Biochemist: An arginine juts from a helix at this site on our target, a DUF6522 family protein from Roseobacteraceae. The target reads: MKLSLANGQVTVDGADLAPLLAMEPDGLRRKMRDGDVRILSETGEGDDAGRQRVTFWTKQWRVRLTCDAEGVVVKQSRARIGP

The starting nanobody, numbered sequentially along its chain, reads: QVQLQESGGGLVQAGGSLRLSCAASERTLSISATGWFRQGPGKEREFAAAIRWSDGSTYYADSVKGRFTISRDNDKNTVYLQMNSLKPDDTAVYYCAAIEVVDLGGGPAFLIVIYWGQGTQVTVSS

Predicted starting complex, target first:
């Protein structure tokens, strides 16, 4: 999985993201519309310099993606945080 | 089911202009923005431009800024990409996209593409 980091924009395909959040693409659309997906982006420091971590939350899941400077995901984790 | 329908692609001489249109379904309008990505020969698909339906805010890639203008018509549920001063390097398949734009607070905008169009070919000859 690769994020696009072109021209100061970070882009992910919803078709790649939705399964990680245990939902179908149409479910992601609804969750985004309803404000039920939270997103945090963090720049890496120290040993992770040049990397970026993006965290997505729903009521049920937390998904974290760490990518390198070209947007290639080098670490991925998913944790259940609700029913 | 077609959520986004592109039109207006074709062959144009370098220095010329072309206007692309993207008709959006009502389901697509619940998504905050509509815009355009493009994929040139042997290249990855890249963001070009987007416009927010609610307030008309625009976003442009640096590679097209000043040459391309994105606009919307809320009555027709249509987004337009006016492409001026075209170069051979602008040759690509142009994809309309429905995009959730997420402000990350002090960082670049984060784009989540929810729907892709089928693509329309733009070819710029020298």
């Amino acid at each position: 999985m690769k994020l696009s980091l072109a021209n100061g924009q970070v882009t992910v395909d919803g078709a790649d993201l939705a399964p990680l959040l245990a939902m179908e693409p149409d479910g992601l659309r609804r969750k985004m519309r309803d404000g039920d997906v939270r997103i945090l982006s963090e720049t890496g420091e120290g040993d992770d310099a040049g990397r970026q971590r993006v965290t997505f939350w729903t009521k049920q899941w937390r998904v974290r993606l760490t990518c390198d400077a070209e947007g290639v995901v080098v670490k991925q984790s998913r944790a259940r945080i609700g029913p | 089911q077609v959520q986004l329908q592109e039109s207006g692609g074709g062959l144009v001489q370098a220095g010329g202009s072309l206007r692309l249109s993207c008709a959006a379904s009502e389901r697509t309008l619940s998504i905050s923005a509509t815009g355009w990505f493009r994929q040139g020969p042997g290249k990855e698909r890249e963001f070009a431009a987007a416009i927010r339906w609610s307030d008309g805010s625009t976003y442009y890639a640096d590679s097209v800024k000043g040459r391309f203008t994105i606009s919307r018509d809320n009555d027709k549920n249509t987004v337009y990409l006016q492409m001026n001063s075209l170069k051979p390097d602008d040759t690509a398949v142009y994809y309309c996209a429905a995009i959730e734009v997420v402000d990350l607070g002090g960082g670049p905008a984060f784009l989540i593409v929810i729907y892709w169009g089928q693509g329309t070919q733009v070819t710029v000859s020298s």

Structural biologist: That is the target's Arg29, and the binder's CDR3 runs past it after pairing with the strand carrying Val10 and Val12. Every structure and binding effect here is a computational prediction, not a measurement. Substitutions are the binder's, and the residues they contact are the target's.

Biochemist: In CDR3, Pro108 touches Gly8, and Phe110 contacts Val10, Val12, Val54 and Phe56. Does P108Q/F110I bind better or worse?

Structural biologist: Better, by prediction, so it becomes the baseline. Gln108 only grazes Gly8, and Ile110 keeps Val10 and Val54. Lost contacts don't explain a gain, though isoleucine may fit this hydrophobic patch more comfortably.

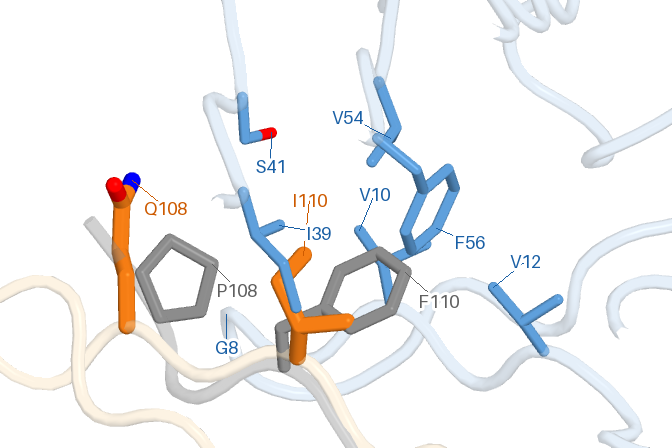
P108Q/F110I near target Gly8, Val10 and Val54, with old side chains gray, new ones orange and target residues blue. Here and below, any dashes link polar atoms that lie close in one sampled model; the description keeps to bonds found in a majority of the models.

Biochemist: Leu111 lies against Thr11. Is I110F/L111R, which also restores the ring at 110, a stronger binder?

Structural biologist: No, it's predicted to be weaker. Phe110 touches more of the patch and Arg111 hydrogen-bonds to Gln9, so extra contacts alone aren't enough.

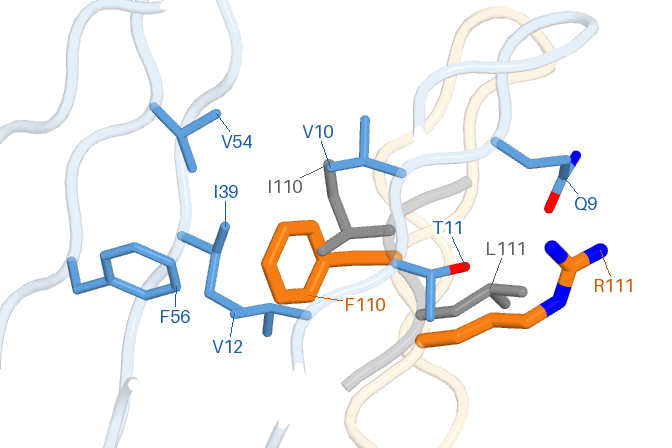
I110F/L111R with target Gln9, Val10, Thr11 and Phe56.

Biochemist: G107S/L111M changes that leucine and a CDR3 glycine skimming Asn7 and Gly8. Beneficial, detrimental or neutral?

Structural biologist: Neutral in the model. Ser107 stays peripheral, while Met111 keeps Thr11 and the backbone hydrogen bonds to Val10 and Val12, apparently doing leucine's job.

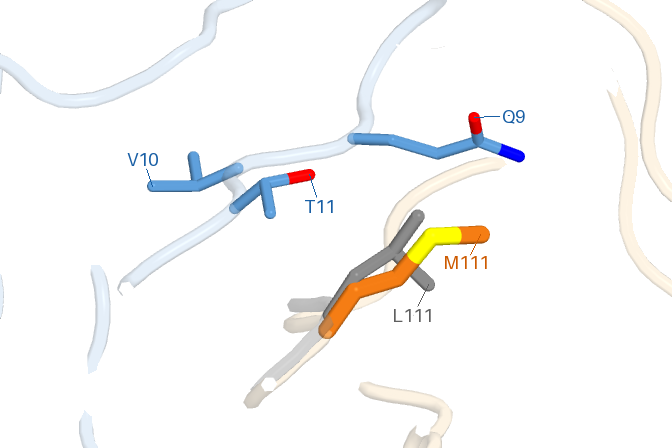
L111M with target Gln9, Val10 and Thr11.

Biochemist: Further along CDR3, Ile114 rests on Leu28 and Arg29. What's the outcome of L111F/I114F?

Structural biologist: A predicted improvement, and our new baseline. Phe111 adds Gln9, while Phe114 also reaches Gly14, Pro25 and Met32. That ring plausibly fills space against the helix, though either substitution could contribute.

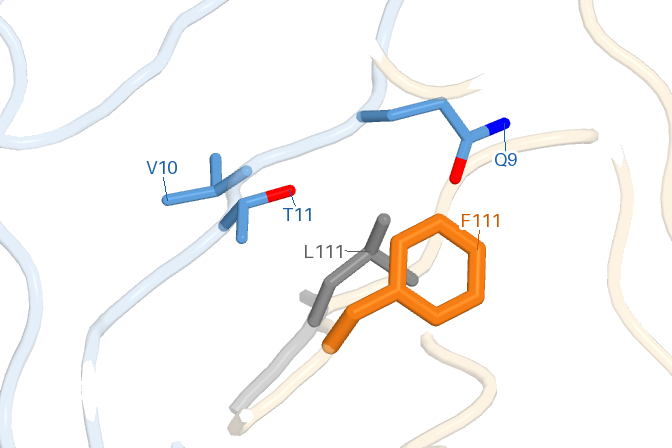
L111F with target Gln9, Val10 and Thr11.

Biochemist: Val102, also in CDR3, touches Ile39. Would V102I/F114I, removing the ring from the helix, hurt?

Structural biologist: Yes, it's predicted to hurt. Ile102 adds Met32, but Ile114 retains only Arg29. Lost packing is the likely cost.

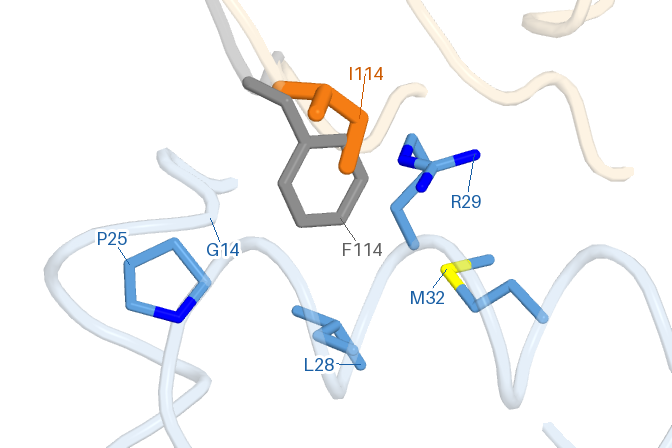
F114I with target Pro25, Leu28, Arg29 and Met32.

Biochemist: Val113 bonds through its backbone to Val12 and Gly14. Could V113T/F114I tighten the hold?

Structural biologist: No, the modelled hold is looser. Thr113 keeps those bonds, while Ile114 reaches only Pro25 and Arg29, again implicating the missing ring.

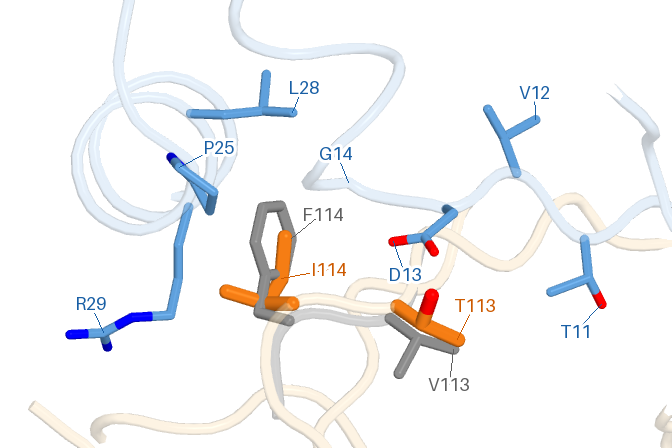
V113T/F114I with target Val12, Gly14, Pro25 and Arg29.

Biochemist: Ile31 in CDR1 brushes Arg29, and Phe111 covers Gln9 and Thr11. Is I31Y/F111W better or worse?

Structural biologist: Neither, it's predicted to be about the same. Tyr31 settles against Arg29, and Trp111 keeps phenylalanine's partners, suggesting room for bulk but little reward.

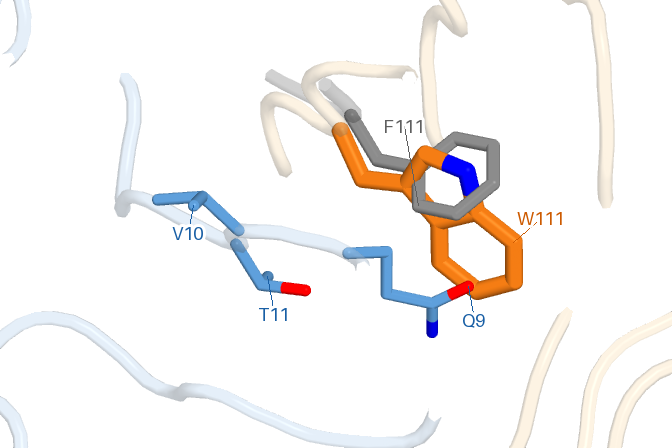
F111W with target Gln9, Val10 and Thr11.

Biochemist: In this baseline, Ile110 touches Ile39, and Tyr115 in CDR3 hydrogen-bonds to Asp26. Is I110F/Y115P stronger?

Structural biologist: No, far weaker by prediction. Phe110 contacts Val10, Val12, Val54 and Phe56, while Pro115 loses the Asp26 bond. Proline may strain the backbone, and the ring may crowd the patch.

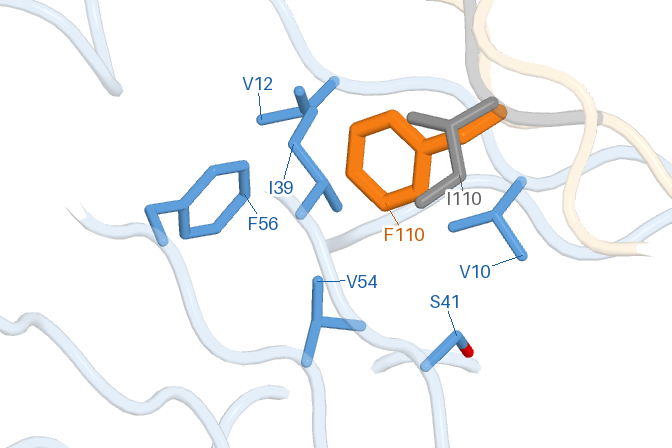
I110F with target Val10, Val12, Val54 and Phe56.

Biochemist: Q108K/Y115M replaces that tyrosine and the glutamine resting on Gly8. Which label fits?

Structural biologist: Neutral, as computed. Lys108 stays on Gly8, and Met115 makes no lasting contact, so the Asp26 bond seems dispensable.

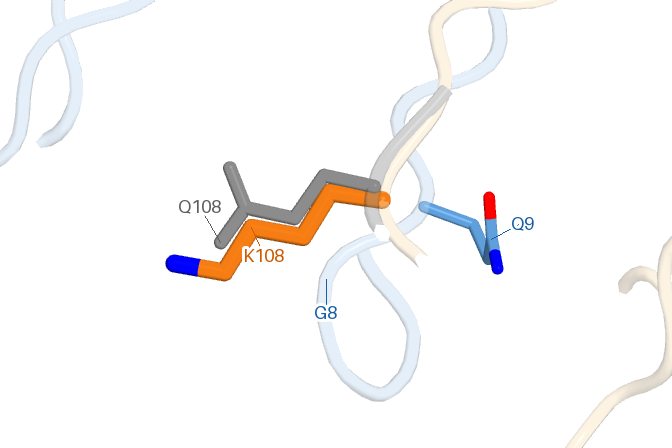
Q108K with target Gly8 and Gln9.

Biochemist: What comes of I110R/Y115L, again changing the residues at Ile39 and Asp26?

Structural biologist: A large predicted reduction. Leu115 has no stable partner. Arg110 touches Val10 and Ile39 and hydrogen-bonds to Ser41, but binder Ala109 loses its backbone bond to Val10. Since methionine was tolerated at 115, I suspect the charge in the hydrophobic patch.

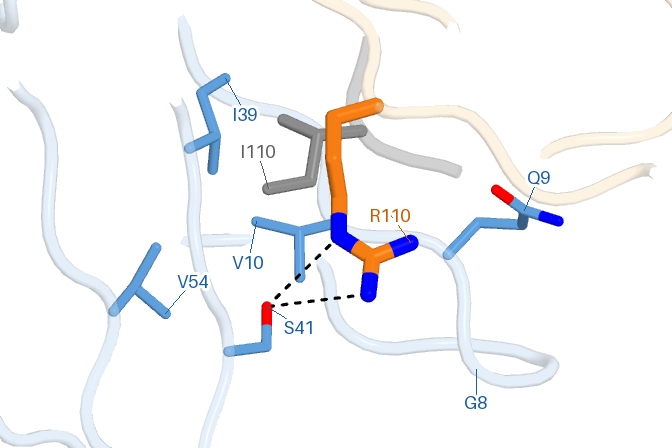
I110R with target Val10, Ile39 and Ser41.

Biochemist: Ile112, two along from Ile110, sits on Val12 and Met32. Would I110W/I112Y hurt?

Structural biologist: Yes, the prediction is far worse. Trp110 reaches as far as Leu3 and Ser41, Tyr112 adds Leu17, Ile39 and Phe56, and binder Val102 loses Ile39. Two large rings probably overfill this space.

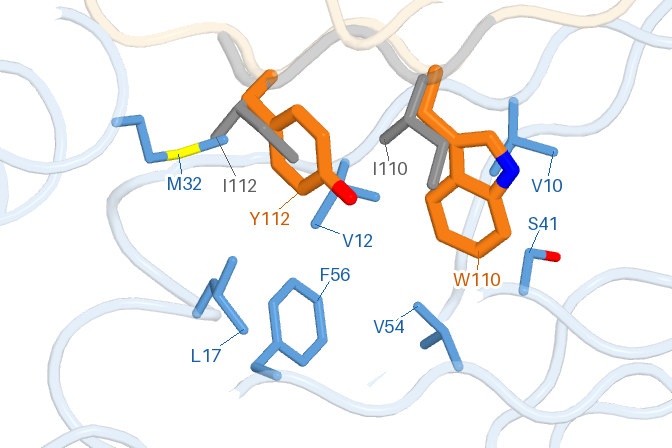
I110W/I112Y with target Val12, Leu17, Met32 and Phe56.

Biochemist: Binder Leu29 in CDR1 grazes Arg29 and Arg33, while Glu100 in CDR3 contacts both and Met32. Could L29D/E100D hold tighter?

Structural biologist: No, the predicted hold stays similar. Asp29 only brushes Arg33, and Asp100 keeps just Met32. Neither forms a salt bridge, which may be why nearby arginines bring no gain.

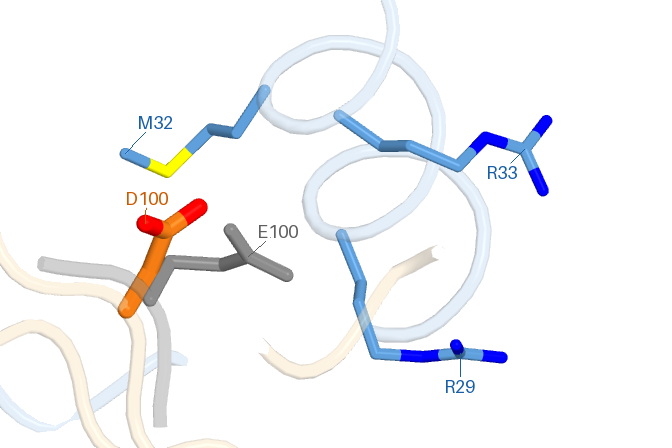
E100D with target Arg29, Met32 and Arg33.

Biochemist: L29Q/V113Q changes that leucine and the valine paired with Val12 and Gly14. Better or worse?

Structural biologist: Worse; predicted binding drops. Gln29 stays marginal, while Gln113 keeps its backbone bonds and adds Thr11 and Asp13. The contacts offer no clear explanation.

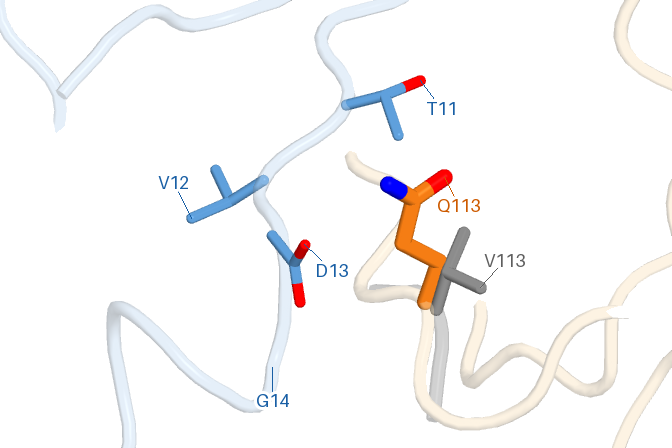
V113Q with target Thr11, Val12, Asp13 and Gly14.

Biochemist: Is E100L/F111R stronger, replacing the glutamate by the arginines and the ring over Gln9 and Thr11?

Structural biologist: No, it's modelled as weaker. Leu100 keeps only Met32, and Arg111 retains the ring's partners. Both candidates with Arg111 decline, hinting that charge suits this position poorly, though neither isolates it.

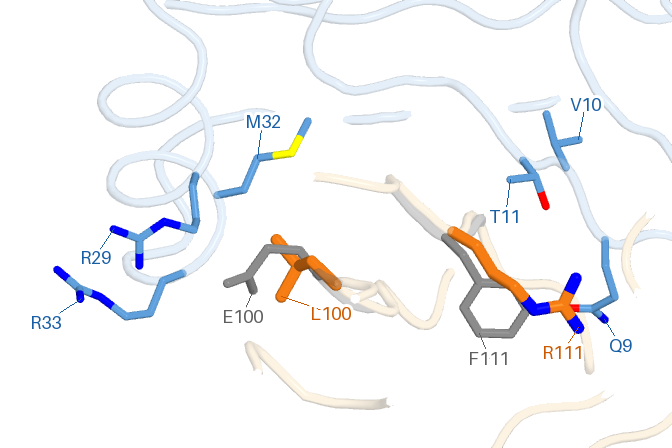
E100L/F111R with target Gln9, Thr11, Arg29 and Met32.

Biochemist: Thr34 in CDR1 has no consistent partner, and Val102 touches Ile39. How would you label T34M/V102R?

Structural biologist: Beneficial by prediction, so it becomes the baseline. Met34 makes no steady contact either. Arg102 lies along Met32 and Ile39 and hydrogen-bonds to the Met32 backbone. Its long chain and polar tip seem well suited, although Met34 could help indirectly.

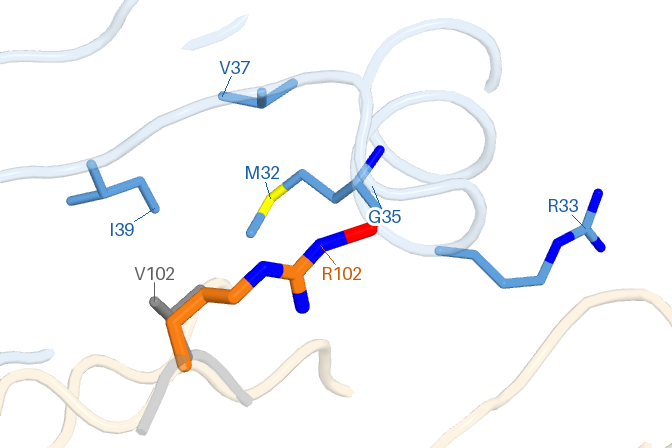
V102R with target Met32, Val37 and Ile39.

Biochemist: Ser30 in CDR1 bonds through its backbone to Arg29, beside which Phe114 packs. What's the outcome of S30K/F114E?

Structural biologist: A predicted reduction. Lys30 loses that bond and barely reaches Arg33. Glu114 makes a backbone bond to Arg29 but gives up Gly14, Pro25 and Leu28. Opposite charge apparently can't replace the ring's packing.

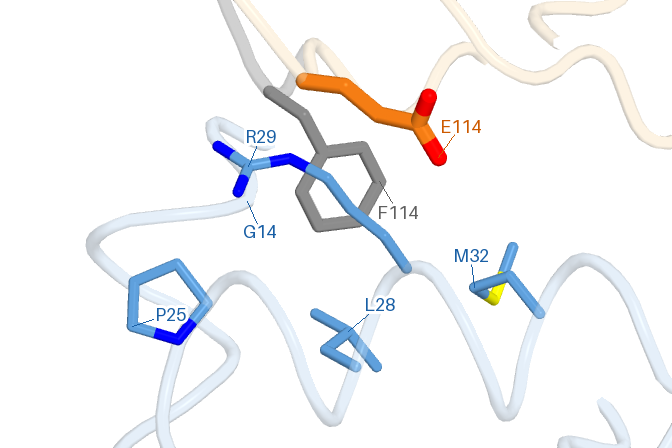
F114E with target Gly14, Pro25, Leu28 and Arg29.

Biochemist: Ile110 now contacts Val10, Ile39 and Phe56, and Phe114 still meets the helix. Would I110F/F114I hurt?

Structural biologist: Yes, it's predicted to hurt badly. Phe110 adds Val12 and Val54, Ile114 keeps only Arg29, and binder Gln108 and Ala109 lose hydrogen bonds to Gly8 and Gln9. The drop exceeds the earlier ones with F114I, suggesting that Phe110 carries its own cost.

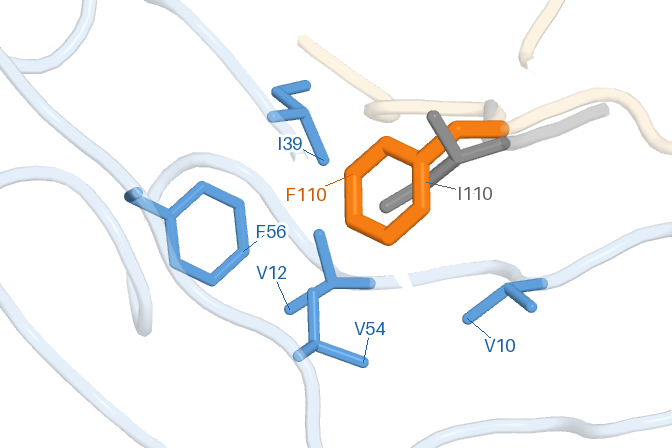
I110F with target Val10, Val12, Ile39 and Phe56.

Biochemist: Which design comes out best overall?

Structural biologist: The one carrying T34M/V102R/P108Q/F110I/L111F/I114F. It is predicted to bind far better than the start, with a confidently modelled interface: QVQLQESGGGLVQAGGSLRLSCAASERTLSISAMGWFRQGPGKEREFAAAIRWSDGSTYYADSVKGRFTISRDNDKNTVYLQMNSLKPDDTAVYYCAAIEVRDLGGGQAIFIVFYWGQGTQVTVSS

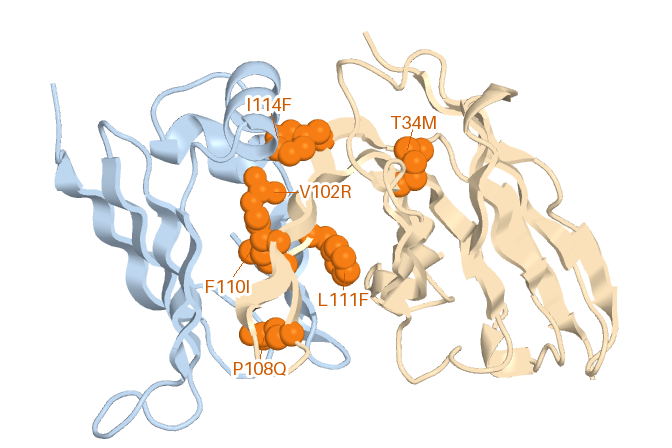
The whole final complex, with the target pale blue, the binder pale orange and side chains that differ from the start as orange spheres.

Biochemist: So what does this target want from a binder?

Structural biologist: The predictions favor a CDR3 whose residues 109, 111 and 113 pair through their backbones with the target from Val10 to Gly14. They favor compact hydrophobic side chains at 110 and 112, facing Val10, Val12, Met32 and Ile39, and phenylalanine at 114 against Pro25, Leu28 and Arg29. Position 111 suits an uncharged, hydrophobic residue over Gln9, and arginine at 102 can reach the Met32 backbone. Positions 108 and 115 look more permissive.

Candidates fare worse with rings or charge at 110, arginine at 111, polar replacements for Val113, no ring at 114, or proline at 115. Because the substitutions come in pairs, each individual preference remains an inference.